Engineer: The target is the tRNA-binding domain of the phenylalanine--tRNA ligase beta subunit from Dehalococcoides mccartyi, and the binder is an antibody Fv.

Target sequence: KDKWPNVYVGQIMEVNRHPNADRLVLVKVDWGQGQETVVTGAPNCKAGDKVVFARTGAVLIDGHNGKEMVLKPAVLRGVESCGMVCSERELGLSDEHEGILILPADAPVGMLAS

Starting heavy and light chains: VH: EVQLVESGGGLVQPGGSLRLSCAASGFTVSDHFMHWVRQAPGKGLEWVGWIRAGNGNKDYADSVKGRFTISADTSKNTAYLQMNSLRAEDTAVYYCARESGELAYWGQGTLVTVSS VL: DIQMTQSPSSLSASVGDRVTITCRASQDILGYLAWYQQKPGKAPKLLIYSASRLQSGVPSRFSGSGSGTDFTLTISSLQPEDFATYYCQQDISKHWTFGQGTKVEIK

Folding the sequences together gives this model.
């Protein structure tokens, strides 16, 4: 039984500046069955890193209020974000949310996160 | 130290034009988004528009679209607001602001009065 | 455009009071909300960004909370320098919008 359905080990393929915002970046994530672009303000996104990727429909902890929420697609400053690269707070692991959780380099892309 | 100084405000008749300047120091304008925000006397804040000075991309509030043009001259480290076809409801203090995520840096404002 | 509605439009309070101001967005803005303080004749000053993050140099008596459409600015113990007008603002869209403002006055 998965604790986090729709949440996978992913790998950041590239990080690009957001065309319409200073503090946002576009993160392309390979999640094993495809790639998605996520818009995030997290400061520590780097190509090559293994991350926790949540697809639309995932049930996570809202990083702003600490309550459960269902991840929905969003348009941020005119660019669609399809998924989330999660912090420890969104996964219920701690209150840490300044940056995203980085997994060990050998984490298998496409595996459901647990 | 980041500083923004607006200038060019004044009295203008309806239908007239005016150009506001926002001289920046302590940072390079072409690295940032520059915004204009106005405030009519006794009223709240109204966003006017932004420019990404490095590439010239820009956007405007519906209330000013087609009448106002935002530009930047990176050699002078200055952003501009060209206001045409001015109306009485454009009377306001106009602020320029630099985006740093949100609007953390503001100028002192310059007053534009549109009246007969 | 996303409409931002603040409540109340004004309030009267005494030094030491806990003050709460609410802001409602016309659609989901996630956590892309900022709060500004403005004193007469001065430019607005950023207090809170990303709904709950305190801007550098802002006293800890200020806090923000909320997500989605409903947001709150709280001043835990009002000080004389806090009498001002407060604005919320969304930056989730390319067209930014402010709330109409909440004036906090001396009782």
């Amino acid at each position: 039984k998965d604790k986090w359905p729709n949440v996978y080990v992913g790998q950041i393929m590239e990080v690009n500046r957001h065309p319409n915002a200073d503090r946002l970046v576009l993160v392309k994530v390979d999640w094993g069955q495809g790639q998605e672009t996520v818009v995030t303000g997290a400061p520590n996104c780097k190509a090559g890193d293994k991350v926790v990727f949540a697809r639309t429909g995932a049930v996570l902890i809202d990083g702003h209020n600490g309550k459960e929420m269902v991840l929905k697609p969003a348009v941020l400053r005119g660019v669609e974000s399809c998924g989330m690269v999660c912090s420890e707070r969104e996964l219920g692991l701690s209150d840490e949310h300044e940056g995203i959780l980085i997994l060990p380099a050998d984490a298998p892309v496409g595996m459901l996160a647990s | 130290e980041v500083q923004l100084v607006e200038s060019g405000g004044g009295l203008v008749q309806p239908g007239g034009s005016l150009r506001l300047s926002c001289a920046a120091s302590g940072f390079t304008v072409s690295d940032h988004f520059m915004h204009w925000v106005r405030q009519a006397p006794g009223k709240g804040l109204e966003w006017v528009g932004w420019i990404r000075a490095g590439n010239g991309n820009k956007d405007y509030a519906d209330s000013v679209k087609g009448r106002f043009t935002i530009s930047a001259d990176t050699s002078k480290n200055t952003a501009y607001l060209q206001m045409n076809s001015l109306r009485a409801e454009d009377t306001a203090v106009y602020y320029c602001a630099r985006e740093s995520g949100e609007l953390a840096y503001w100028g002192q404002g310059t007053l534009v009065t549109v009246s007969s | 455009d996303i409409q931002m509605t603040q409540s109340p439009s004004s309030l009267s309070a005494s030094v030491g009071d806990r003050v709460t101001i609410t802001c409602r967005a016309s659609q989901d803005i996630l956590g892309y909300l900022a709060w500004y303080q403005q004193k007469p004749g001065k430019a607005p000053k950023l207090l809170i960004y990303s709904a709950s993050r305190l801007q550098s140099g802002v006293p800890s008596r200020f806090s923000g909370s909320g997500s989605g459409t409903d947001f709150t600015l709280t001043i835990s113990s009002l000080q004389p320098e806090d009498f001002a007008t407060y604005y919320c603002q969304q930056d989730i869209s390319k067209h930014w919008t402010f709330g109409q403002g909440t004036k906090v006055e001396i009782k």

Where is the site?

Analyst: Mainly on target residues R17 to L24 and L76 to G78, with E98 also involved. Numbering is sequential along each chain. All structures and outcomes here are computed predictions, not measurements.

Engineer: The first trial combines heavy E99->Y and G101->Y in CDR-H3 with light Y32->W in CDR-L1. How does it fare?

Analyst: It comes out far behind in the prediction, so the start remains our reference, the best design so far. There, heavy E99 forms a salt bridge with target R77, heavy G101's backbone hydrogen-bonds to that arginine, and light Y32 rests against target L24 and L76. The variant has no reliable pose, and no single replacement can be blamed.

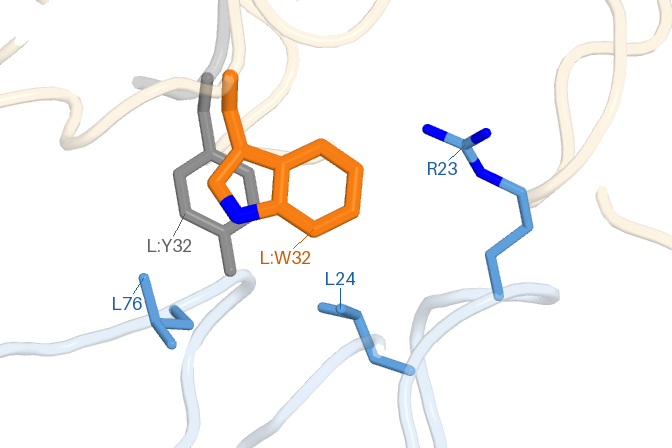
Light Y32->W is overlaid on the earlier pose, with the old side chain gray, the new one orange and target R23, L24 and L76 blue. In every panel, a dashed line is a polar contact in that particular model; the text goes by what most predictions agree on, which may be fewer bonds.

Engineer: What about heavy E99->R with light I92->E in CDR-L3?

Analyst: That pair falls far behind, with no dependable placement. Plausibly, heavy R99 repels its former partner, target R77, while charged light E92 suits target L76 less than isoleucine does.

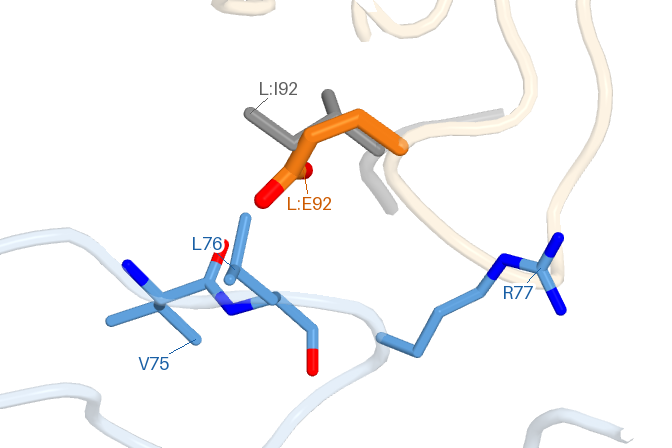
Light I92->E is overlaid on the earlier pose beside target V75, L76 and R77.

Engineer: And heavy S100->D in CDR-H3 with light K94->R in CDR-L3?

Analyst: This comes out ahead in the prediction and becomes the reference. Where serine only grazes target R23, heavy D100 forms a salt bridge, despite the nearby negative target D22. Light R94 keeps lysine's packing against target R77 and G78 and hydrogen-bonds to N20. Either replacement could supply the gain.

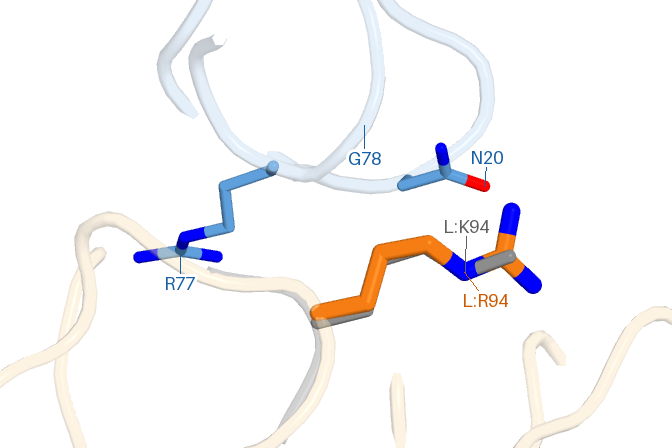
Light K94->R is shown with target N20, R77 and G78.

Engineer: How do heavy G101->I and light Y32->T do?

Analyst: They land far behind, without a trustworthy pose. Isoleucine may crowd the place where glycine's backbone bonds to target D22 and R77, and threonine may fall short of target L76, which tyrosine reaches.

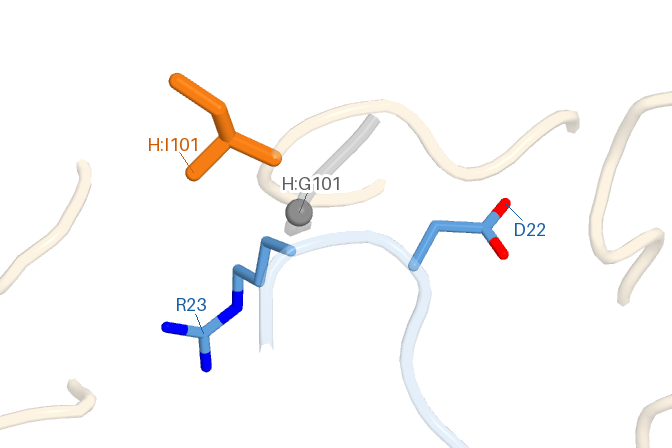
Heavy G101->I appears with target D22 and R23.

Engineer: What does heavy E99->D do alone?

Analyst: The prediction puts it far behind and gives no secure pose. Glutamate reaches both target R77 and the backbone of D22. Aspartate keeps the charge but is one carbon shorter, which suggests that reach matters here.

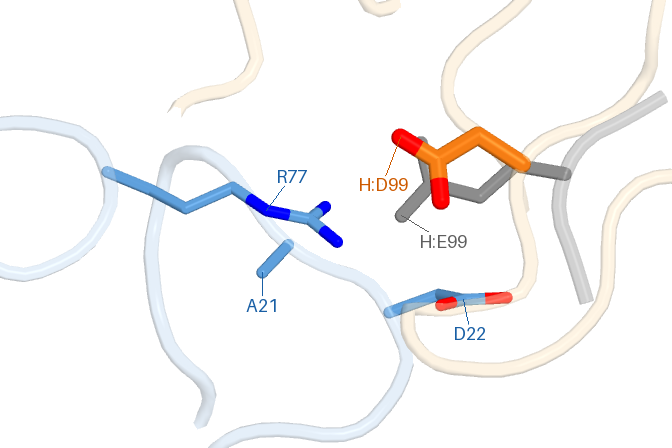
Heavy E99->D is overlaid on the earlier pose near target A21, D22 and R77.

Engineer: And light W96->F in CDR-L3?

Analyst: It comes out ahead and joins the reference. Both rings lie against target R77, while light D91 stops packing against that arginine. The smaller ring may fit better, but the contacts do not explain the gain.

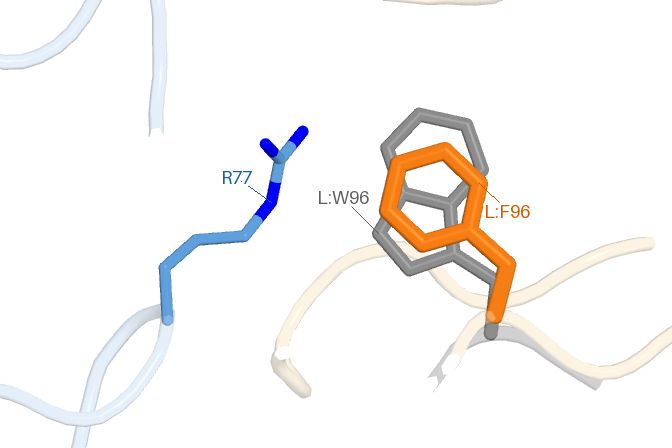
Light W96->F is shown beside target R77.

Engineer: What happens with heavy D100->K?

Analyst: It comes out behind. The salt bridge to target R23 disappears, as does heavy G101's backbone bond to target D22. Lysine hardly reaches either residue, and its positive charge probably suits R23 poorly.

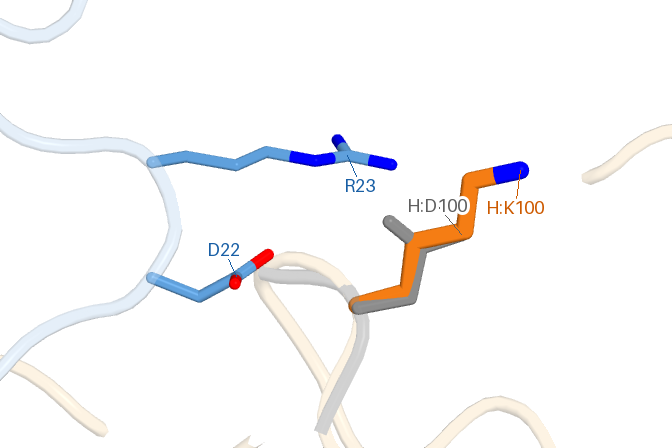
Heavy D100->K appears with target D22 and R23.

Engineer: How about heavy F33->T in CDR-H1 with light I92->L?

Analyst: The trial comes out about level, so neither is kept. Threonine trades phenylalanine's packing across target N20, A21 and D22 for hydrogen bonds to D22. Leucine preserves the packing against target L76 and the backbone bond to R77.

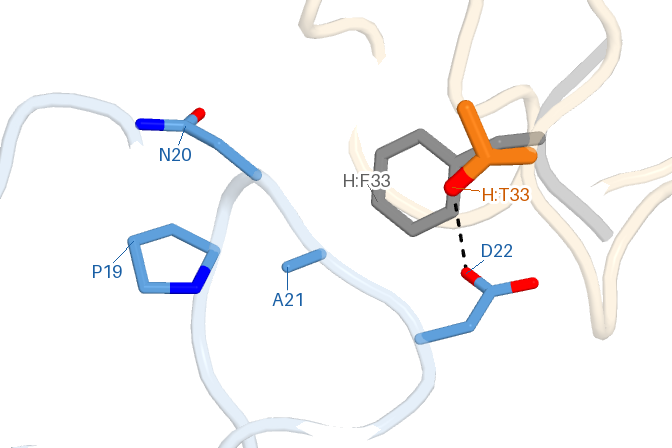
Heavy F33->T is shown with target P19, N20, A21 and D22.

Engineer: And light D28->W in CDR-L1, together with light I92->D and R94->V?

Analyst: Far behind in the prediction, with no settled pose. Light D28 has no lasting contact to lose. Aspartate beside hydrophobic target L76, or the loss of arginine's bond to target N20, could be responsible, but the effects cannot be separated.

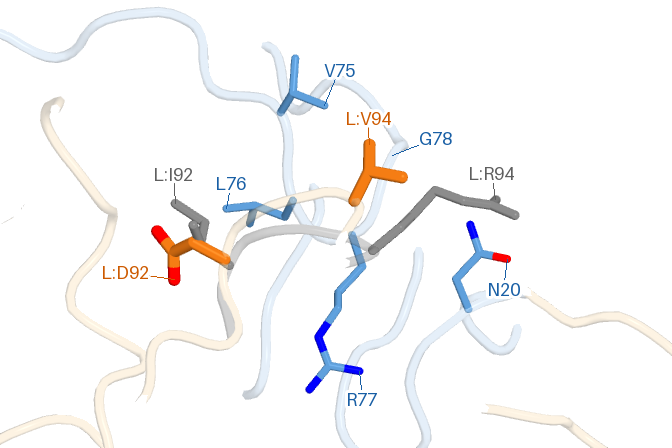
Light R94->V and I92->D are overlaid on the earlier pose with target N20, V75, L76, R77 and G78.

Engineer: What of heavy G54->D in CDR-H2 and light S52->D in CDR-L2?

Analyst: They finish roughly even with the reference, which stands. Neither original residue has a steady target contact. Heavy D54 gains a salt bridge to target R17 and light D52 brushes target H64, with no evident net benefit.

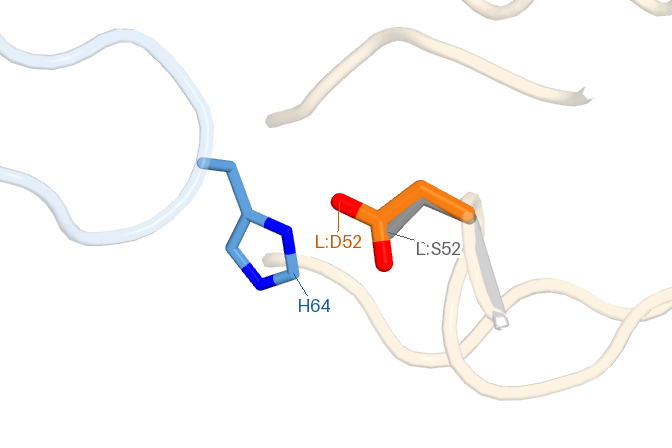
Light S52->D appears beside target H64.

Engineer: Next come heavy F33->G, heavy G54->D and, in CDR-L2, light S50->T. The result?

Analyst: They come out ahead, and all three enter the reference. Heavy G33 gives up the ring's packing for a backbone bond to target D22, which heavy H32 now also bonds. Heavy D54 again pairs with target R17, and light T50 loses serine's faint contact with target H64. Light R94's bond to target N20 goes too. Removing the ring may let the heavy loops settle closer, though no replacement is isolated.

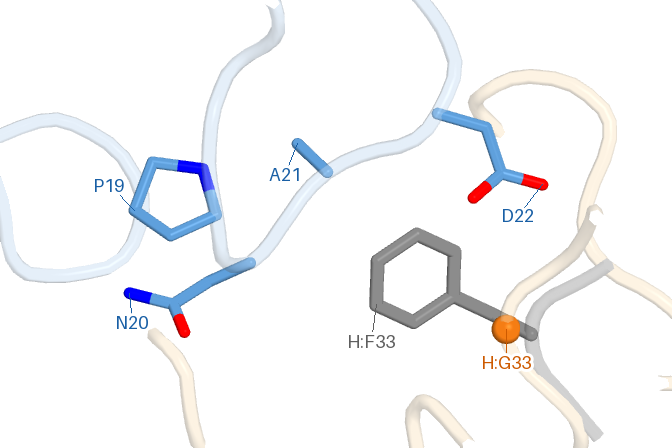
Heavy F33->G is shown with target P19, N20, A21 and D22.

Engineer: How about heavy R52->Y in CDR-H2, light R53->E in CDR-L2 and light F96->E?

Analyst: That set falls behind. Heavy Y52 exchanges arginine's bonds to the target H18 and P19 backbone for contacts with N20, A21 and R77. Light E53 bonds to target H97 but loses the salt bridge to E98. Light E96 replaces ring packing with a salt bridge to target R77. The new contacts apparently fail to repay the losses.

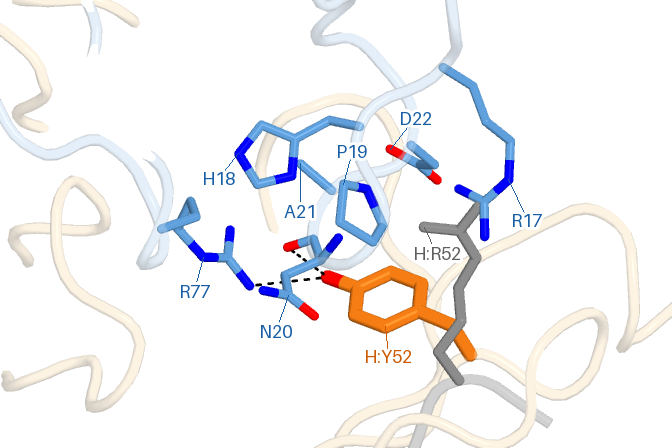
Heavy R52->Y appears with target R17 through D22 and R77.

Engineer: And heavy R52->L by itself?

Analyst: It comes out behind in the prediction. Leucine lies against target N20 and A21, but its side chain cannot hydrogen-bond to the H18 and P19 backbone. Those bonds seem to outweigh arginine's closeness to positive target R17.

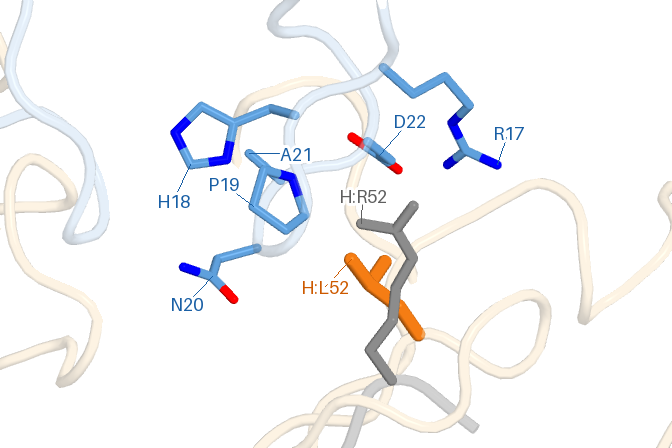
Heavy R52->L is shown with target R17 through D22.

Engineer: What about heavy N55->F in CDR-H2 with light R53->D and I92->Q?

Analyst: The prediction places them behind. Heavy F55 swaps a bond to target P19's backbone for packing against R17 and P19. Light D53 loses the bridge to target E98, and light Q92 trades packing against target L76 for a bond to V75's backbone. Any of these could contribute.

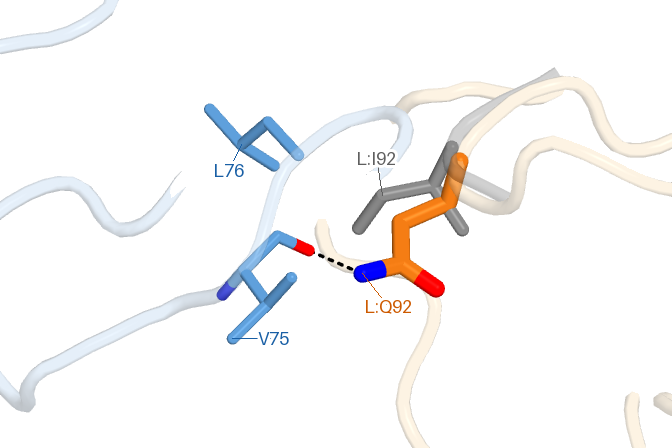
Light I92->Q appears beside target V75 and L76.

Engineer: And heavy D100->E with light S93->H in CDR-L3?

Analyst: They come out far behind. Heavy E100 loses the salt bridge to target R23 despite keeping its charge, while light H93, like serine, only skims target R77. The longer acid may fit poorly, though histidine could share the blame.

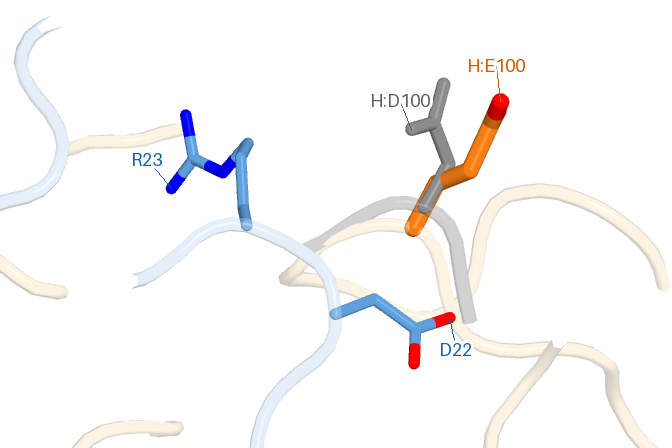
Heavy D100->E is shown with target D22 and R23.

Engineer: Which design is best overall?

Analyst: The one carrying heavy F33->G, G54->D and S100->D with light S50->T, K94->R and W96->F. It comes out far ahead of the start in the prediction, with a confidently modelled interface.

Its sequence: VH: EVQLVESGGGLVQPGGSLRLSCAASGFTVSDHGMHWVRQAPGKGLEWVGWIRADNGNKDYADSVKGRFTISADTSKNTAYLQMNSLRAEDTAVYYCAREDGELAYWGQGTLVTVSS VL: DIQMTQSPSSLSASVGDRVTITCRASQDILGYLAWYQQKPGKAPKLLIYTASRLQSGVPSRFSGSGSGTDFTLTISSLQPEDFATYYCQQDISRHFTFGQGTKVEIK

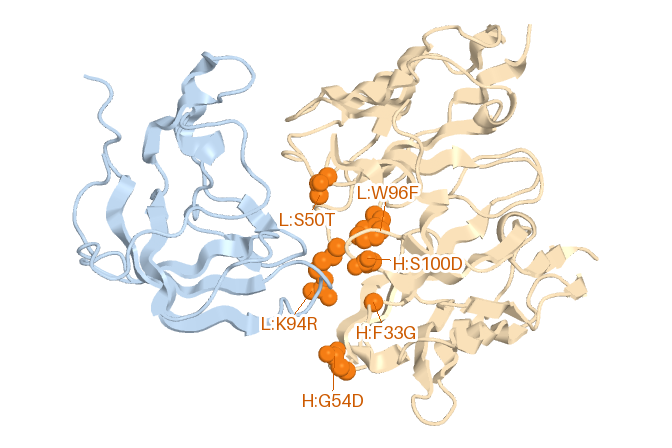
The whole final complex shows the target in pale blue, the binder in pale orange and side chains that differ from the start as orange spheres.

Engineer: What does this target want from a binder?

Analyst: The predictions favor acids of particular lengths facing its arginines: glutamate at heavy 99 for target R77, aided by light D91, and aspartate at heavy 100 for target R23. Against target R77, they prefer phenylalanine to tryptophan at light 96, with light R94 packing alongside. They favor heavy R52 bonding to the target H18 and P19 backbone, and appear to favor light R53 opposite target E98, plus light Y32 and isoleucine or leucine at light 92 against target L76. Heavy 33 can be small, offering its backbone to target D22.

They argue against shortening heavy E99, putting lysine at heavy 100 or making heavy 52 hydrophobic. Bulk at heavy 101 and acids at light 53 or 92 also look unfavorable, though that evidence comes only from combined replacements.